The target was a Roadblock/LAMTOR2 domain-containing protein from Desulfuromonas, possibly a single domain of it. The site spanned a helix, a neighbouring β-strand and the loop between them, and the binder was a 77-residue miniprotein. All structures and changes in binding were predicted by computation, and none was confirmed by measurement.

Target sequence: MARVTDFITALSALSGVDGYVLAQSNGQILSHNLTDAVSYLPWAKTLIQRCTLLSAGLNNDPFRGVSFQSAGRFIHLFPIRQYHLVVLQPGGSTNPQLFQHIEALIQETVERG

Starting binder: EDLEEIIKELIEDIKPFFKKEKKVKFVIRTKNTWLVIDFFYKGGKLVAYLEVVSKDKKKKKVREYYFEGIEAFNERR

Backbone model:
Amino acid sequence: MARVTDFITALSALSGVDGYVLAQSNGQILSHNLTDAVSYLPWAKTLIQRCTLLSAGLNNDPFRGVSFQSAGRFIHLFPIRQYHLVVLQPGGSTNPQLFQHIEALIQETVERG
Amino acid sequence: EDLEEIIKELIEDIKPFFKKEKKVKFVIRTKNTWLVIDFFYKGGKLVAYLEVVSKDKKKKKVREYYFEGIEAFNERR
């Protein structure tokens, strides 16, 4: 509870985070600030699975996450142990390194915990 | 695994979310490399243009896949 709250507080403080969904891989939502949060989960799970297979087919590197543009904004997807994180970033955002900042936050929160 | 088949399945999964997009770009990141995939429509075919970029950005490999009869992100009209 407190570690999830700390992560979400830090995530929300990053420049460029327009919205998020944090869920367990089984679909149970832990935290979100989106009115349509549930609609992101099935395709986020599917995309994470497909991208993991693509990365495995190309190299033996661990998959870190995937970003794509849709409707003029960026969507970032992260597998975090048993969790799936979806982050929405506005297309005009001035934070081109948001993905890397989220990665660093995950390592500080999950790997240290 | 067969990269072409995995990409074809990805296209089918993302169609509902990208119907109005003329092109879609994915950046897949691993520990040491980035896989950049550009999906776009050209000459009646859906093209998946893949770049495999090392983290030091000095090496890059390119692959192209063509999928006929697939309308991955364009409506027909």

## Variant 1

If tested, Leu3→Ile, Val27→Ile and Ile37→Asp together were expected to come out behind the starting design. The binder's helical Ile3 kept its contacts with target Leu54 and Leu58, and Ile27 still paired with the backbone of target Ser67. Asp37 lost a marginal contact with target Leu54 and may have put a charge in hydrophobic surroundings.

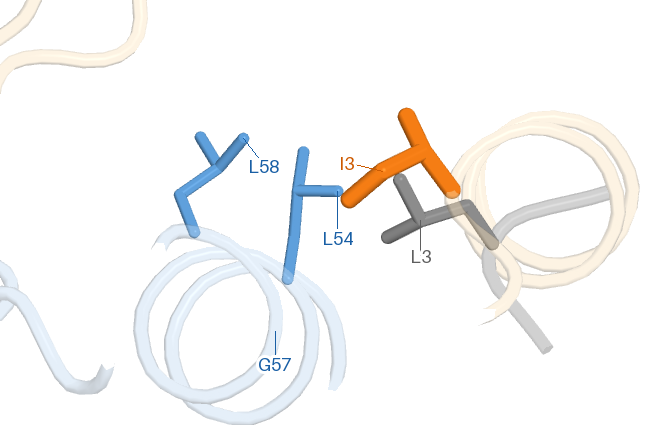
Leu3→Ile near target Leu54, Gly57 and Leu58, with the old side chain gray, the new one orange and target residues blue. The close-ups each come from a single predicted structure, whose polar contacts are dashed; the text counts only contacts that most of the models share.

## Variant 2

Put simply, Glu9→Lys with Thr30→Pro was predicted to make the binder stick less tightly. In the binder's first helix, Lys9 replaced a salt bridge to target Arg50 with a like charge. At the end of its first strand, Pro30 lost threonine's hydrogen bond to target Asp61. Either could have hurt.

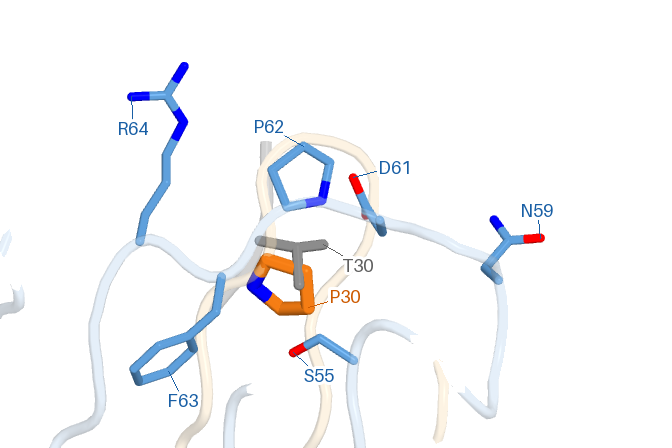
Thr30→Pro near target Ser55, Asp61, Pro62 and Phe63.

## Variant 3

The Glu21→Met, Lys25→Ser and Ile28→Tyr variant was modelled as a weaker binder than the starting design. Met21, in a binder loop, lost a hydrogen bond to target Ala71, while Ser25 gained backbone pairing with target Gln69. Tyr28 hydrogen-bonded to target Cys51 and Ser55 but lost contact with Val66, perhaps being too bulky for isoleucine's place.

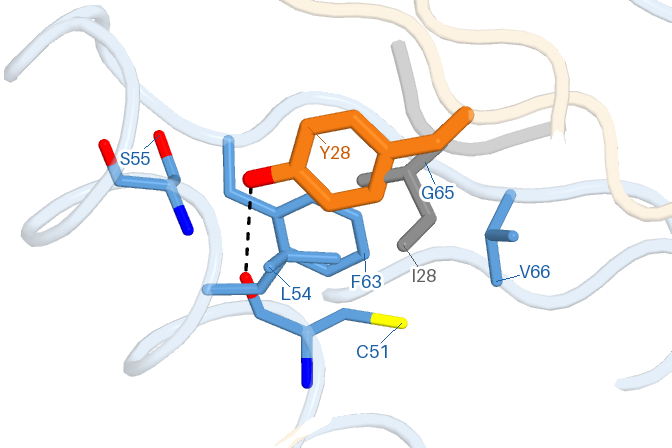
Ile28→Tyr among target Cys51, Leu54, Ser55, Phe63 and Val66.

## Variant 4

Phe18→His with Thr30→Val tended to worsen predicted binding. Binder position 18 made no lasting target contact either way. Valine resembles threonine without its hydroxyl, and the hydrogen bond to target Asp61 disappeared, as it had with proline. This suggested that the hydroxyl mattered, although neither mutation was tried alone.

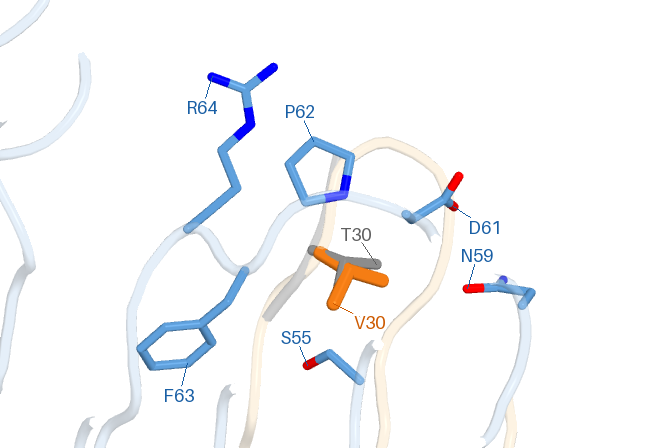
Thr30→Val near target Ser55, Asp61, Pro62 and Phe63.

## Variant 5

If tested, Phe26→Ser, Ile28→Arg and Leu35→Ser were expected to fall far behind the starting design. The original side chains had covered a hydrophobic surface including target Leu47, Cys51, Leu58, Phe63, Val66 and Phe68. Polar replacements probably suited it poorly, but the variant could not be placed reliably, so its contacts were unknown.

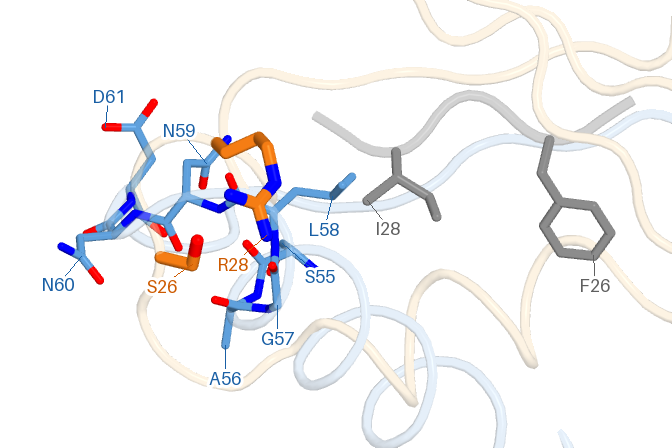
Ile28→Arg and Phe26→Ser laid onto the earlier design's pose, with target Ser55 through Asp61.

## Variant 6

Leu3→Ala, Ile7→Leu and Ile14→Met left the binder predicted to stick about as before. Along its first helix, Ala3 lost most of its target contact, Leu7 still met target Leu54, and Met14 reached target Trp43 as well as Leu47. This face seemed to tolerate some reshaping among nonpolar residues.

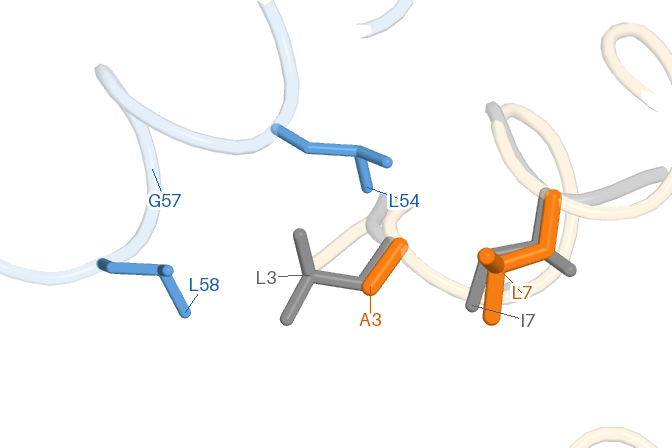
Leu3→Ala and Ile7→Leu near target Leu54, Gly57 and Leu58.

## Variant 7

The Asp13→Glu, Phe26→Tyr and Arg29→Lys variant was computed to be neither stronger nor weaker. The binder's Glu13 gave up a salt bridge to target Arg50 and gained a backbone hydrogen bond to Trp43. Tyr26 stayed against target Leu47 and Phe68, and Lys29 preserved arginine's contacts, so much of the original chemistry survived.

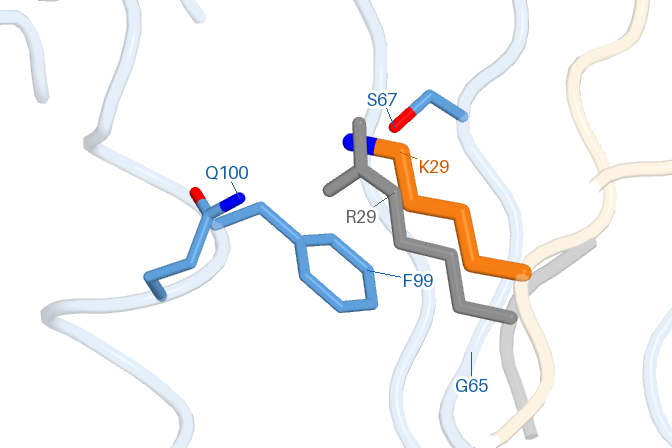
Arg29→Lys near target Gly65, Ser67, Phe99 and Gln100.

## Variant 8

Glu9→Asp, Lys31→Met and Ile37→Val tended to leave predicted binding alone. The binder's Asp9 kept the salt bridge to target Arg50. In the loop, Met31 lost contact with target Arg64 but held its backbone bond to Pro62, which needs no particular side chain. Val37 remained hydrophobic, away from the target.

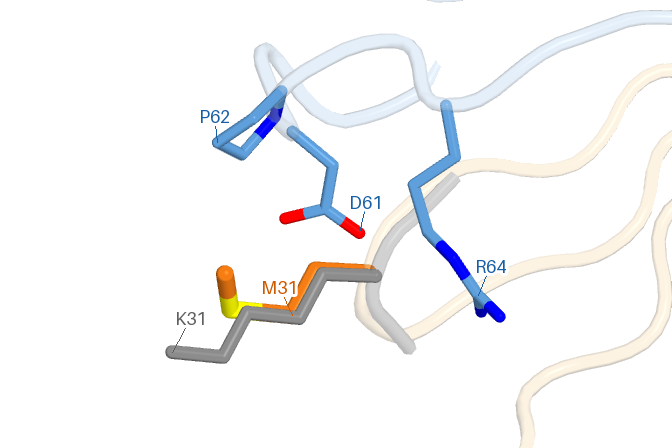
Lys31→Met near target Asp61, Pro62 and Arg64.

## Variant 9

If tested, Arg29→Tyr with Leu35→Val was expected to come out ahead of the starting design. The binder's Tyr29 kept the strand pairing with target Arg64 and Gly65, and lay against Gly65 as well as Phe99. A flat ring plausibly fitted well over glycine, which has no side chain. Val35 still touched target Leu58. Their contributions could not be separated, and both were carried forward in the best design so far.

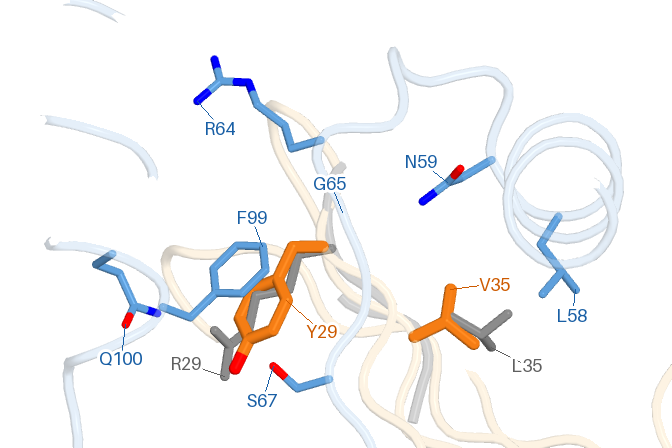
Arg29→Tyr and Leu35→Val near target Leu58, Arg64, Gly65 and Phe99.

## Variant 10

Glu9→Leu with Lys25→Arg was predicted to leave the binder sticking as tightly as the best design so far. Leu9 still rested against target Arg50 without a salt bridge, suggesting that this bridge was dispensable. Arg25, on the binder's first strand, lost backbone pairing with target Gln69 at no evident cost.

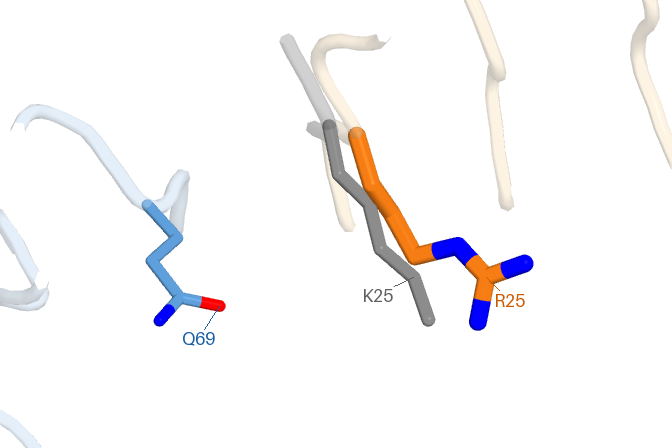
Lys25→Arg beside target Gln69.

## Variant 11

The Ile6→Met and Asn32→His variant was modelled as no stronger or weaker than the best design so far. The binder's Met6 covered target Leu53 and Leu54 as isoleucine had, and His32 maintained asparagine's hydrogen bonding to target Asp61. Each apparently did its predecessor's job.

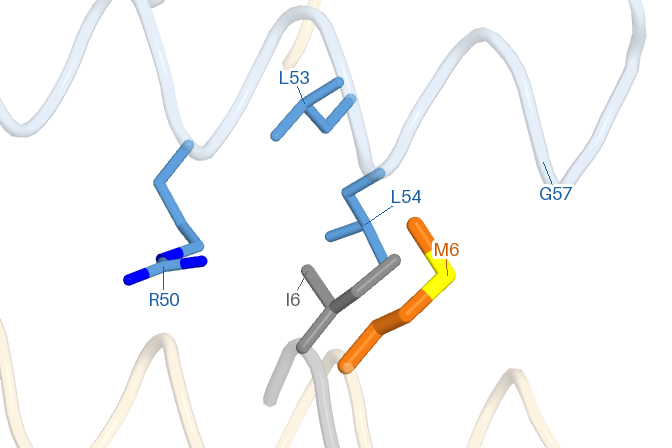
Ile6→Met near target Arg50, Leu53, Leu54 and Gly57.

## Variant 12

Phe17→Tyr, Val35→Ala and Ile37→Asp greatly worsened predicted binding relative to the best design so far. The binder's helical Tyr17 stayed against target Trp43 and hydrogen-bonded to Ser39, but left Phe68, Ser70 and Ile75. Ala35 scarcely reached target Leu58. Asp37 made no lasting target contact and, as in variant 1, may have disturbed the binder's own packing.

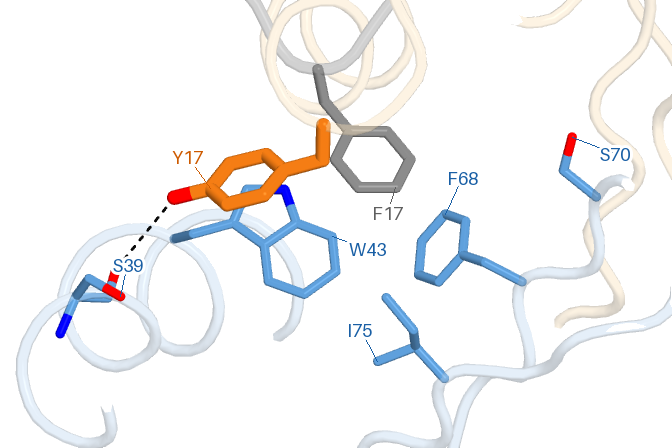
Phe17→Tyr near target Ser39, Trp43, Phe68, Ser70 and Ile75.

## Variant 13

If tested, Leu3→Ala with Leu10→Gln was expected to trail the best design so far. Ala3 lost contact with target Gly57 and Leu58, while Gln10 gained a hydrogen bond to the backbone of target Arg50. Because Ala3 had been tolerated in variant 6, the likelier cause was polar glutamine on the binder helix's hydrophobic face.

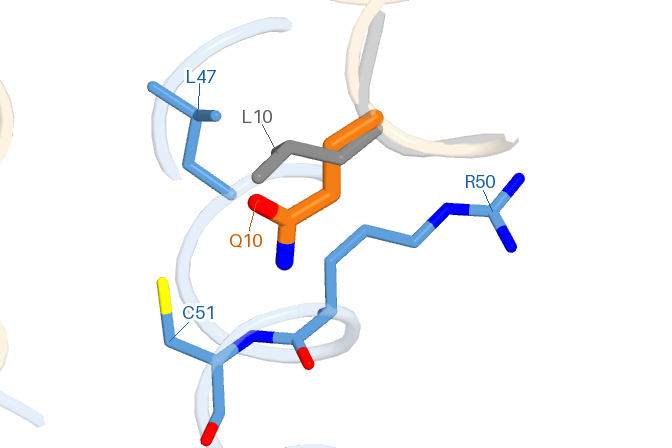
Leu10→Gln near target Leu47, Arg50 and Cys51.

## Variant 14

Asp13→Thr, Phe17→Tyr and Phe26→Leu were predicted to make the binder stick more tightly than the best design so far. Thr13 traded the salt bridge to target Arg50 for contact with Leu47 and a backbone hydrogen bond to Trp43. Leu26 also reached target Leu47, leaving Cys51 but retaining Val66 and Phe68. Better coverage of that leucine may have helped.

The binder's Tyr17 met both Trp43 and Phe68 of the target this time, so tyrosine alone probably did not explain variant 12. All three mutations were carried forward.

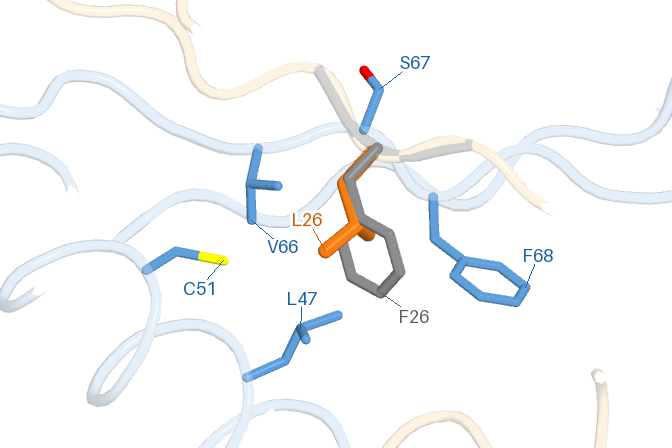
Phe26→Leu among target Leu47, Cys51, Val66 and Phe68.

## Variant 15

The Val27→Phe, Lys31→Asp and Thr33→His variant was computed to bind about as strongly as the best design so far. Phe27 added contacts with target Ser67, Gln69 and Phe74, Asp31 formed a salt bridge to target Arg64, and His33 switched its side-chain hydrogen bond from target Asn59 to Asp61. The binder's Leu3 and Ile7 lost contacts, possibly offsetting these gains.

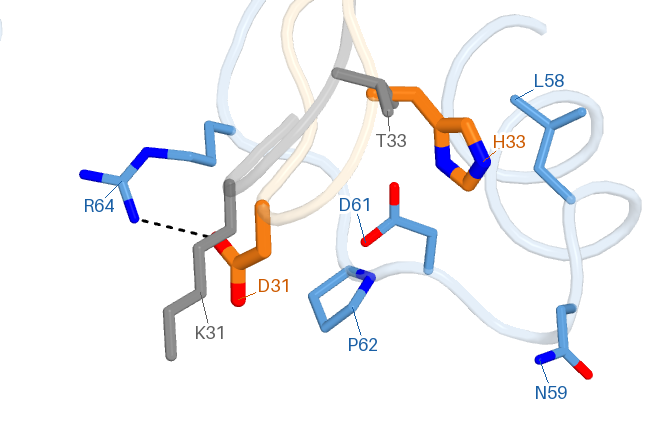
Lys31→Asp and Thr33→His near target Leu58, Asn59, Asp61 and Arg64.

## Variant 16

Glu9→Leu, Lys25→Arg and Lys31→Asp left predicted binding level with the best design so far. Leu9 replaced the salt bridge to target Arg50 with a backbone hydrogen bond, and Arg25 kept its pairing with target Gln69. The binder's Asp31 again bridged to target Arg64 but sat near the like charge of target Asp61, which may have cancelled the benefit.

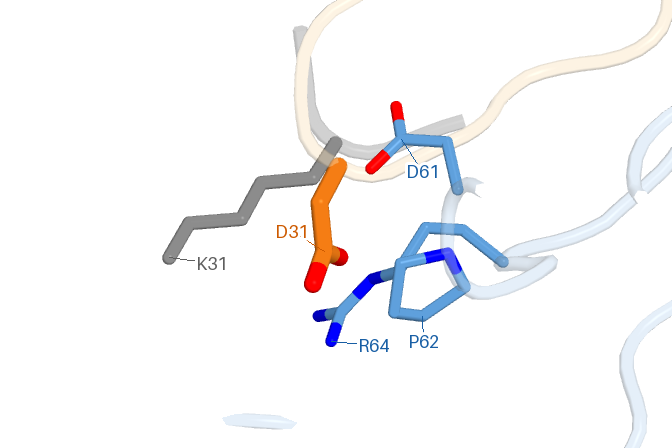
Lys31→Asp near target Asp61, Pro62 and Arg64.

## The resulting design

The best design overall was variant 14, carrying Asp13→Thr, Phe17→Tyr, Phe26→Leu, Arg29→Tyr and Leu35→Val. It was predicted to bind far better than the starting design, with a confidently modelled interface.

Final binder: EDLEEIIKELIETIKPYFKKEKKVKLVIYTKNTWVVIDFFYKGGKLVAYLEVVSKDKKKKKVREYYFEGIEAFNERR

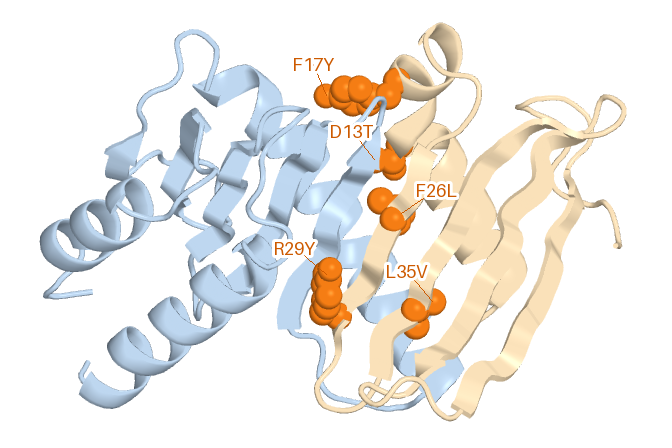
The final complex, with the target pale blue, the binder pale orange and side chains that differ from the start as orange spheres.

The predictions favored a binder strand paired with target Arg64 through Gln69, with hydrophobic side chains such as Leu26 and Ile28 covering target Leu47, Cys51, Phe63, Val66 and Phe68. Binder Tyr29 suited target Gly65 and Phe99, and Val35 sufficed against target Leu58. The binder helix did well with nonpolar residues at 6, 7, 10 and 14, threonine at 13, and an aromatic ring at 17 against target Trp43. Near target Asp61, the predictions favored hydrogen-bond donors, especially binder Thr30, whereas salt bridges to target Arg50 and Arg64 seemed optional.

The changes to avoid, each inferred only from combined mutations, were lysine at binder position 9, glutamine at 10, serine at 26, tyrosine or arginine at 28, loss of the hydroxyl at 30, serine or alanine at 35, and aspartate at 37.